# Designing a minibinder for a Streptomyces response regulator

The target is a response regulator transcription factor from Streptomyces.

Target sequence: MRAGGSKTEQRDSLDGASPPGLKMLTEREREVLLLLADGPDNRTLARDLGIAERTVRAHLASINHKLGVQSRLQAGLLAVRHRMELSPE

Starting binder sequence: MSEEEYFRSRGYLRVEFIVPNSEDADPYQRVLLRLLRKFNLGEGLSAREENGNTYVRVYLKPEDLEEIKRFLEKHGIKLAKREGKNFVFDFRRQ

Predicted starting complex, target first:
């Protein structure tokens, strides 16, 4: 069976390129990271998660640290690139 | 085989987006992320930062190019440069 060109081609998708920090994220941090792929501001994140904006900022700082990135844009880009790993279904 | 060679051998176009850095969410970052999701451009995506800007590179199918250009033009972003199968959209020039 050949899927041809599918992003699910493991060897061609470079699965080994995932930042190791993706496995270090807490369940809550993974939820936040997935939301970052939509480019929300902190007020929107806080509302959707039911938490204070300062708590959102703390989650973002932890995510950036664990993923080795310096900005929310870079974190959002990683969420886009690794969507399959973050959301297996 | 390098990632670029892989996509080039399958006829994909190399597209780069230049986005100014911001510590807060801003509309252009949201436009870019929505585009990447809409066209499923995560495979082969890479990014680097330089001099206050983020340079995001993707590979896209040639048949998607015109729709992507229309999407970006709707948001005020026009093609800045083309060299063969290499395209640059510069979010800073608005």

Every structure and every effect on binding described here is predicted by computation, not measured.

## Helix 2 and the loop after it

The first design makes the swap Ala25Trp in the binder's helix 2, where alanine rests against target Asp41. Computed binding goes down. The tryptophan spreads over target Leu36, Gly39, Pro40, Asp41 and Arg72 and hydrogen-bonds to the Pro40 backbone. Its bulk may suit this partly charged surface poorly, though the contacts alone do not explain the loss. The starting binder remains the parent, the running best on which each new design is built.

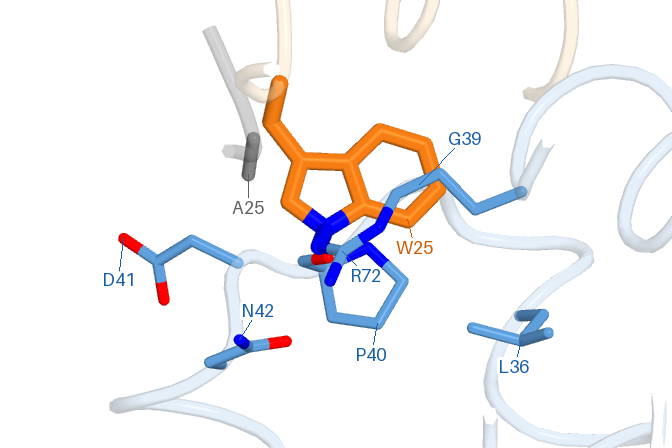
Ala25Trp near target Pro40, Asp41 and Arg72, with the old side chain gray, the new one orange and target residues blue. Here and below, any dashes link polar atoms that lie close in one sampled model; the text follows the consensus of the predictions, so the two can differ.

Glu43Ala removes a charge from a binder loop position with no lasting target contact. Computed binding holds level. The alanine only grazes target Arg81, so neither side chain seems to contribute much, and the parent stays.

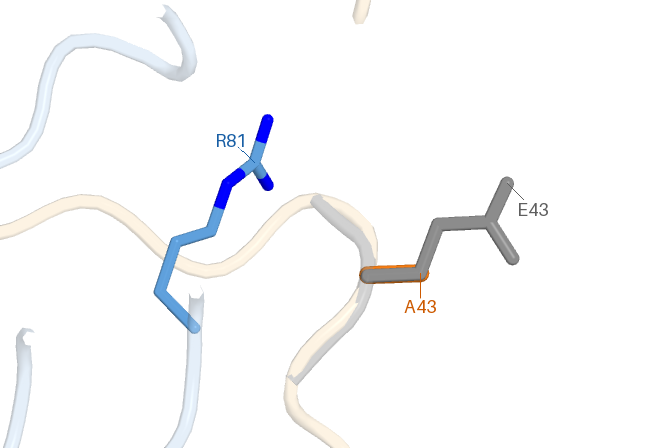
Glu43Ala near target Arg81, with the old binder overlaid on the new pose.

In the same loop, Asn40Ile replaces another residue that makes no regular contact. The prediction is about even with the parent, so the swap is dropped. Isoleucine also stays clear of the target, but the binder settles differently. Its Asp26 gains a salt bridge to target Arg72 while its Glu3 loses one to target Arg81, among other changes that may cancel out.

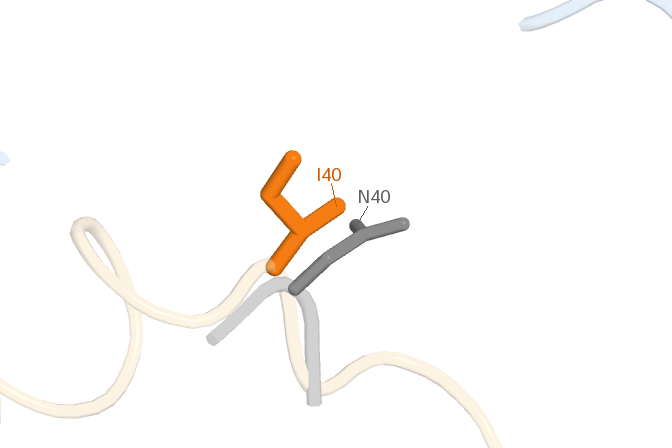
Asn40Ile, with the old binder overlaid on the new pose and no target residue close enough to draw.

Arg37Lys alters a helix 2 residue that forms a salt bridge with target Asp38. Computed binding hardly moves, and the parent is unchanged. Lysine preserves the bridge and adds contact with target Ala37, suggesting that either positive side chain serves.

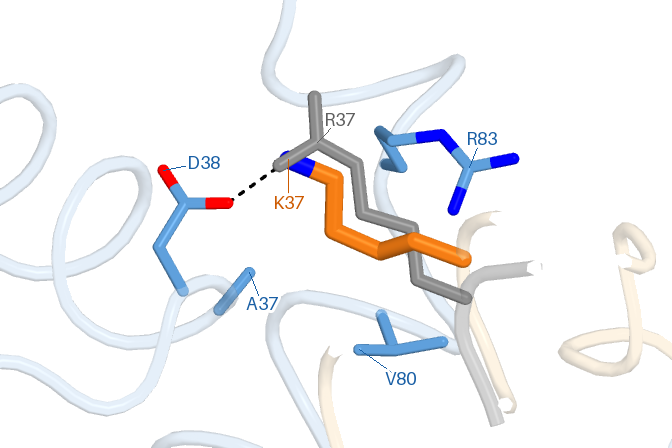
Arg37Lys beside target Ala37 and Asp38.

Asp26Glu lengthens an acidic side chain on helix 2 that has no consistent partner in the parent. This design comes out ahead in the prediction. Glutamate forms a salt bridge with target Arg72, probably because its extra carbon brings the charge within easier reach. It becomes the parent.

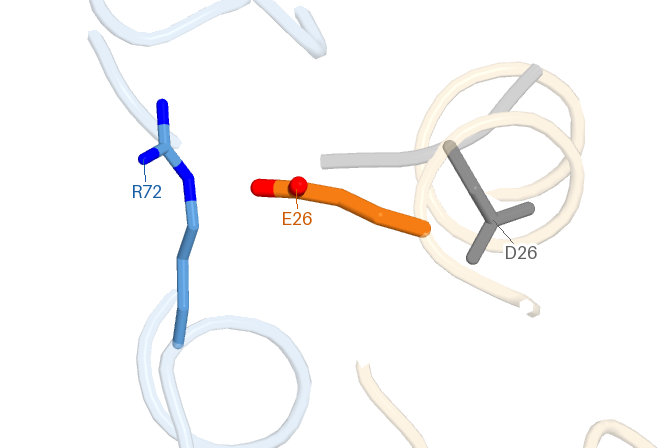
Asp26Glu next to target Arg72.

## Around target Leu77, Leu73 and Gly39

Leu45Ser/Val56Pro changes a binder loop leucine that brushes target Leu14, Leu77, Val80 and Arg81, and a strand 3 valine that lies against Leu77. Computed binding goes down. Ser45 makes only a backbone hydrogen bond to Arg81, while Pro56 still touches Leu77. Serine gives up hydrophobic surface and proline tends to disrupt strands, so either could be responsible. Neither is kept.

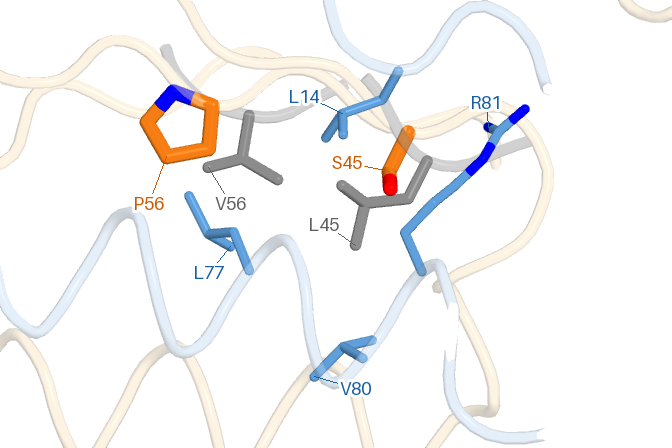
Leu45Ser/Val56Pro with target Leu14, Leu77, Val80 and Arg81.

Ala25Ser adds a hydroxyl at a position that, in this parent, has no persistent target contact. The prediction is essentially unchanged, and alanine stays. Serine finds no partner either, and a small residue seems sufficient here. The bridge from binder Glu26 to target Arg72 disappears without evident cost, a reason not to lean too heavily on any one modelled contact.

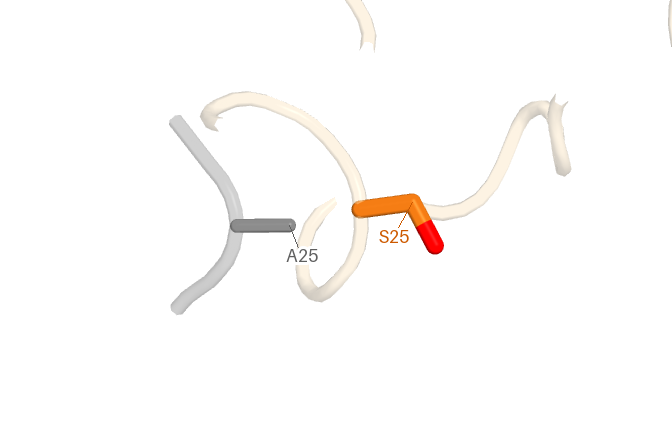
Ala25Ser, with no target residue near enough to be shown.

Gln29Val replaces a helix 2 glutamine that leans on target Leu73. The design comes out behind in the prediction and is set aside. Valine touches both Arg72 and Leu73, but binder Leu33 loses contact with target Leu73 and Leu77. A short, branched side chain may seat the helix less well.

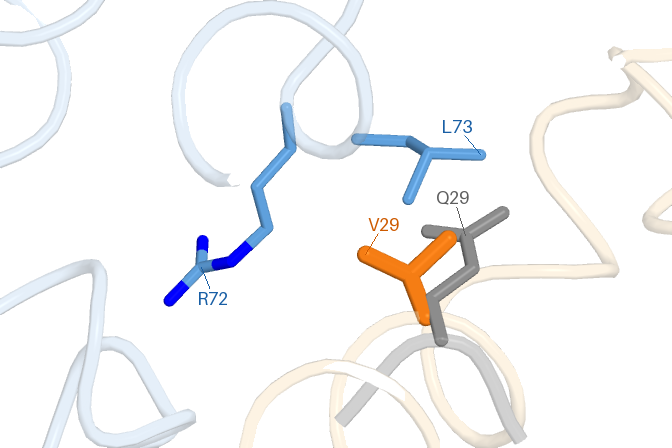
Gln29Val beside target Arg72 and Leu73.

Arg34Val changes a helix 2 arginine that touches target Gly39 and hydrogen-bonds to its backbone. Computed binding goes down, so arginine is retained. Valine just skims target Asp38 and Gly39. It lacks both the reach and a side-chain hydrogen-bond donor, which likely explains the drop.

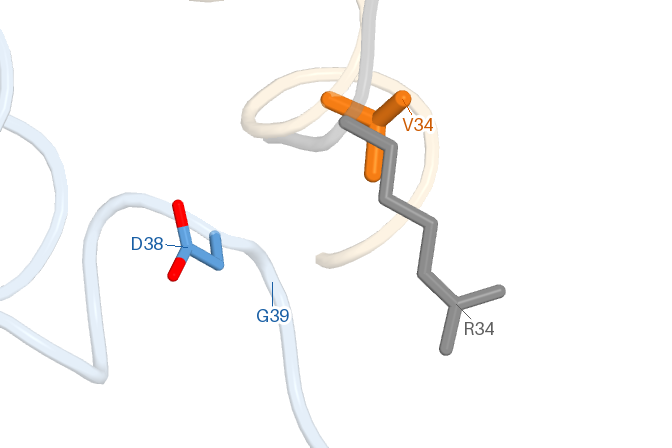
Arg34Val near target Asp38 and Gly39.

Arg37Gln neutralizes the binder residue that pairs with target Asp38 and also lies against the like-charged target Arg83. Predicted binding stays about where it was, and the parent stands. Glutamine hydrogen-bonds to Asp38 and touches target Ala37 and Arg83. Relief from repulsion may offset the lost salt bridge; together with the lysine result, this suggests that several long polar residues will do.

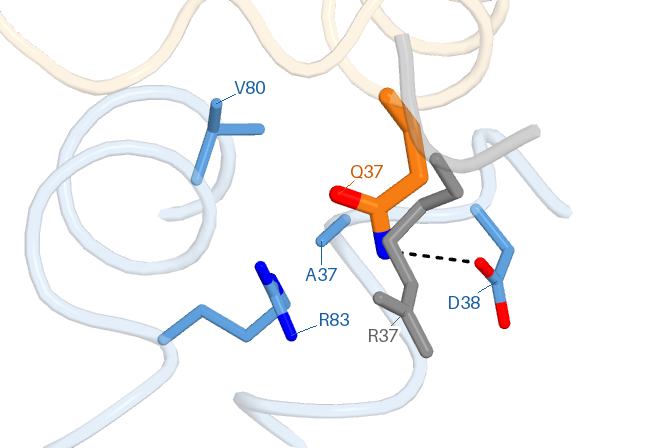
Arg37Gln among target Ala37, Asp38 and Arg83.

## The binder's strands and a nearby loop

Glu49Val/Leu60Ala swaps a strand 2 glutamate that touches and hydrogen-bonds to target Gln74, along with a strand 3 leucine that has no stable target contact. Computed binding goes up. Val49 still touches Gln74 and forms a backbone-to-backbone hydrogen bond with target Asp12, while Ala60 stays off the interface. Valine favors strands and removes a negative charge near Asp12, which could help the backbones pair, but the two swaps are not tested separately. Both pass into the new parent.

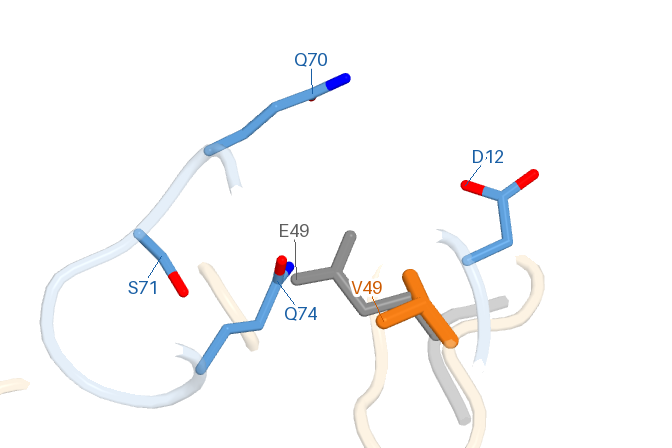
Glu49Val with target Asp12, Gln70, Ser71 and Gln74.

Ala80Ser sits in the binder's strand 4, where alanine does not engage the target. The design ties with the parent in the prediction. Serine makes no regular contact either, as expected for a position away from the interface, and it is not adopted.

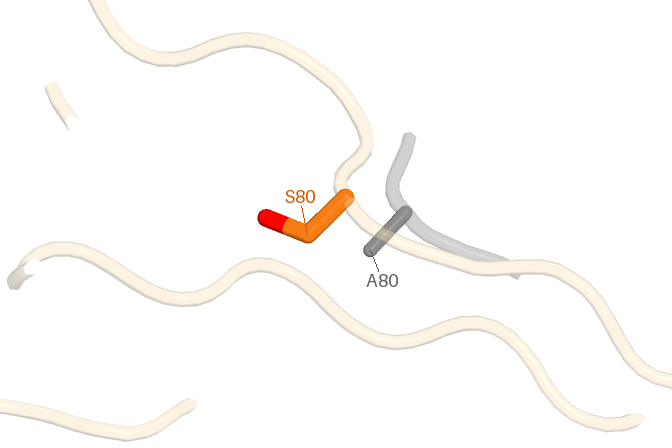
Ala80Ser, with no target residue within drawing range.

Gly42Ser adds a side chain to a binder loop residue whose backbone hydrogen-bonds to target Arg81. Computed binding is much the same, and glycine remains. Serine loses that bond and lightly touches target Val80. Binder Glu3 also loses its bridge to Arg81, but helix 2 gains contacts with target Arg72 and Leu73, perhaps an even trade.

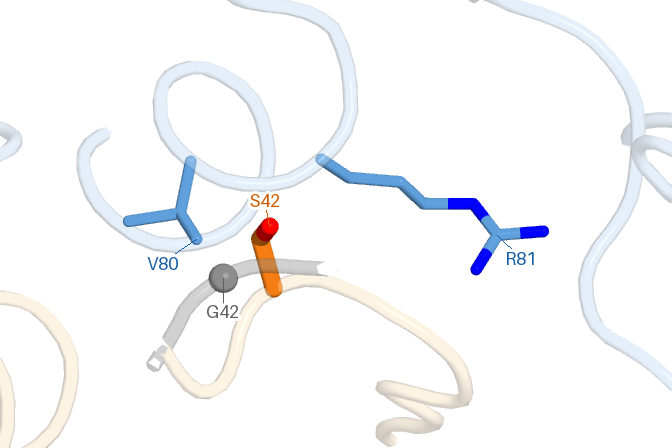
Gly42Ser near target Val80 and Arg81.

## Helix 2 and strand 2 against the target

Arg30Trp replaces a helix 2 arginine lying along target Gly39, Pro40 and Asp41. Computed binding goes down sharply, and the swap is discarded. Tryptophan touches the same residues plus target Arg72, so missing contacts are not the explanation. A rigid ring may fit this loop less well than a flexible chain, and the positive charge near Asp41 is gone.

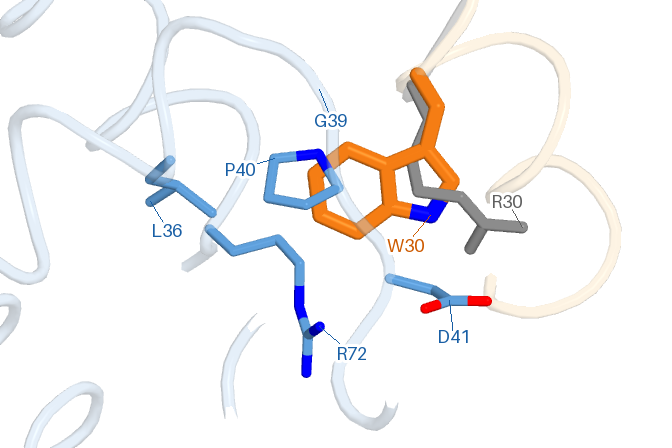
Arg30Trp against target Gly39, Pro40, Asp41 and Arg72.

Gln29Arg/Ala47Asp alters the binder glutamine on target Leu73 and a strand 2 alanine whose backbone pairs with that of target Leu14. The design comes out far behind in the prediction. Arg29 still contacts Leu73. Asp47 loses the backbone pairing, instead hydrogen-bonding to target Gln74 and lying against Leu77. The lost pairing, an acid beside leucine, or a positive charge near target Arg72 could each hurt. The parent keeps both its residues.

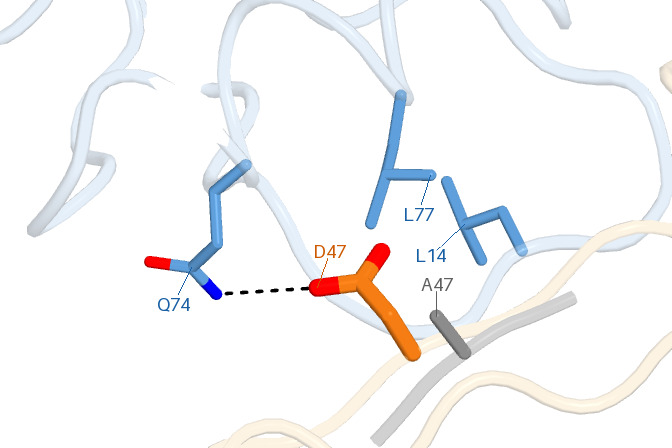
Ala47Asp with target Leu14, Gln74 and Leu77.

Leu32Val shortens a helix 2 residue that has no sustained contact with the target. Computed binding goes up. Valine now meets target Leu73, binder Glu26 lies against target Arg72, Gln29 hydrogen-bonds to the Arg72 backbone, and binder Asn21 bonds to target Gln74. Links from binder Glu3 and Gly42 to target Arg81 are lost, as is the contact of binder Leu33 with target Leu77. The smaller side chain may let the helix nestle closer around Leu73. This design takes over as parent.

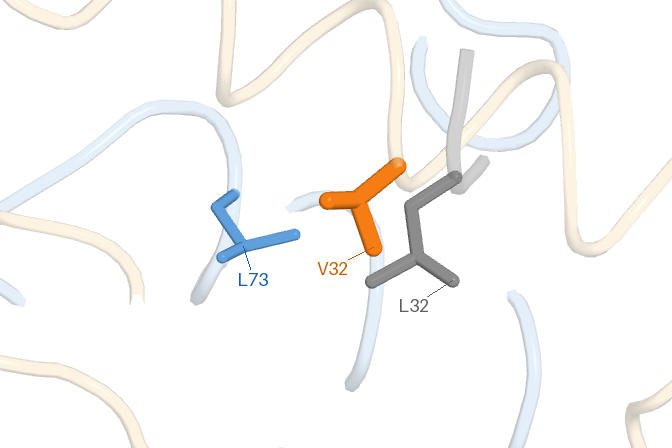
Leu32Val beside target Leu73.

Glu26Asn replaces the binder glutamate that touches target Arg72 and forms a salt bridge with it. In the prediction it comes out behind, so glutamate stays. Asparagine still touches Arg72 but cannot make the bridge. Given the earlier aspartate, both length and negative charge appear to matter.

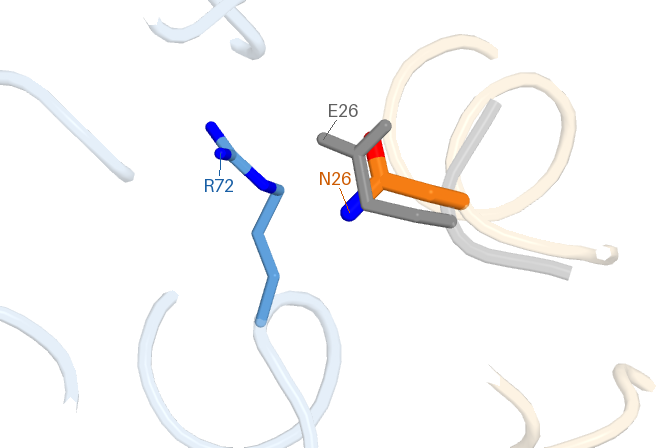
Glu26Asn next to target Arg72.

Leu33Tyr/Ala47His changes the binder leucine set against target Gly39, Leu73 and Gly76, and the alanine that touches target Leu14 and bonds through its backbone to Leu14 and Asp15. Computed binding goes down steeply. Tyr33 keeps leucine's contacts and hydrogen-bonds to the backbone of target Arg72 and Leu73. His47 leaves Leu14 and Asp15 for target Leu77 and Leu78. The binder moves, and its Asn21 and Gln29 lose their bonds to target Gln74 and Arg72. Either ring could be crowding the interface, and neither is carried forward.

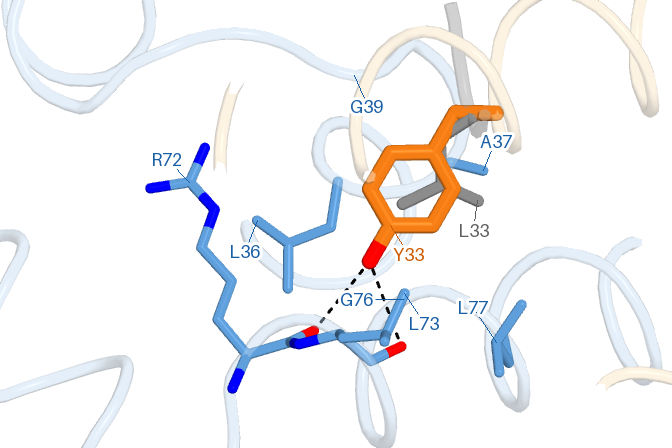
Leu33Tyr among target Gly39, Arg72, Leu73 and Gly76.

Leu33Phe/Ser46Tyr changes the same leucine and a strand 2 serine that hydrogen-bonds to target Asp15. The prediction puts this design far behind, leaving the parent in place. Phe33 adds contacts with target Ala37, Leu77 and Val80. Tyr46 lies along target Ser13, Leu14 and Asp15 without serine's bond. Binder Gln29 loses its bonds to the target backbone, and Asn21 its bond to Gln74. A ring at position 33 may wedge the helix away, though neither aromatic swap there is tested alone.

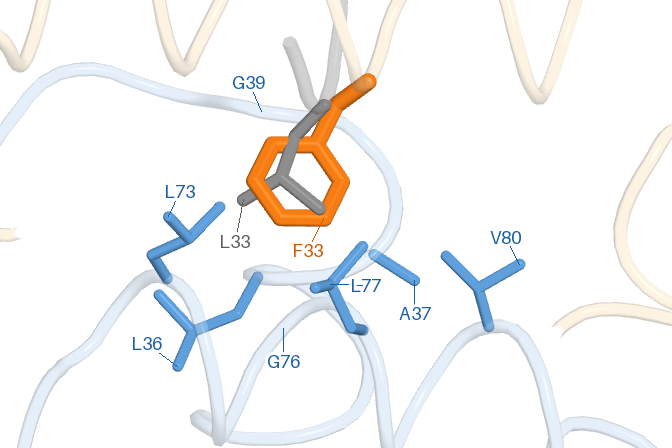
Leu33Phe among target Ala37, Gly39, Leu73, Gly76, Leu77 and Val80.

## The resulting interface

The best design overall carries Asp26Glu/Leu32Val/Glu49Val/Leu60Ala. It comes out far ahead of the starting binder in the prediction, and its interface is modelled with confidence.

Final binder sequence: MSEEEYFRSRGYLRVEFIVPNSEDAEPYQRVVLRLLRKFNLGEGLSARVENGNTYVRVYAKPEDLEEIKRFLEKHGIKLAKREGKNFVFDFRRQ

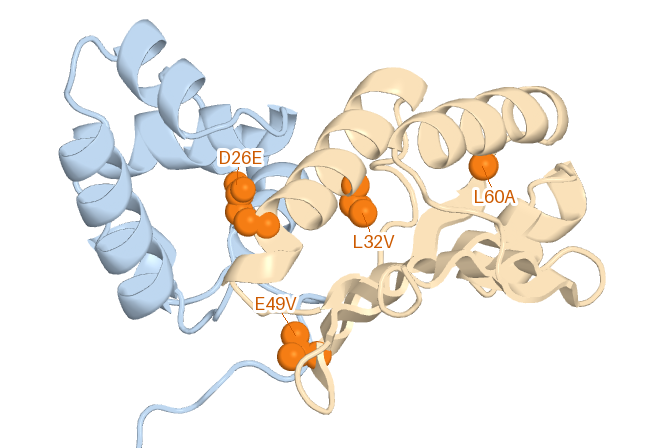
The whole final complex, with the target pale blue, the binder pale orange and side chains that differ from the start as orange spheres.

## What this target wants

The predictions favor a close hydrophobic fit around target Leu73, supplied by binder Val19, Val32, Leu33 and Thr54, with Leu45 and Val56 covering target Leu77. Around this core they favor glutamate at binder position 26 for target Arg72, glutamine at 29 for the backbone of Arg72 and Leu73, and arginines at 30 and 34 along the target's Gly39 loop. Position 37 accepts arginine, lysine or glutamine opposite target Asp38.

On the binder's strand 2, the favored design has compact residues, Ser46, Ala47 and Val49, which hydrogen-bond to target Asp12, Leu14 and Asp15, largely through the backbone. The evidence for these and for Leu33, Leu45 and Val56 comes from paired swaps, so their individual importance is uncertain.

The predictions argue against tryptophan at binder positions 25 and 30, valine at 29 and 34, and a shorter side chain at 26. More tentatively, they disfavor aromatic rings at 33 and larger residues at 46 and 47. Bulky side chains often touch more of this target while lowering computed binding, so a snug fit with well-placed polar partners appears to matter more than added contact.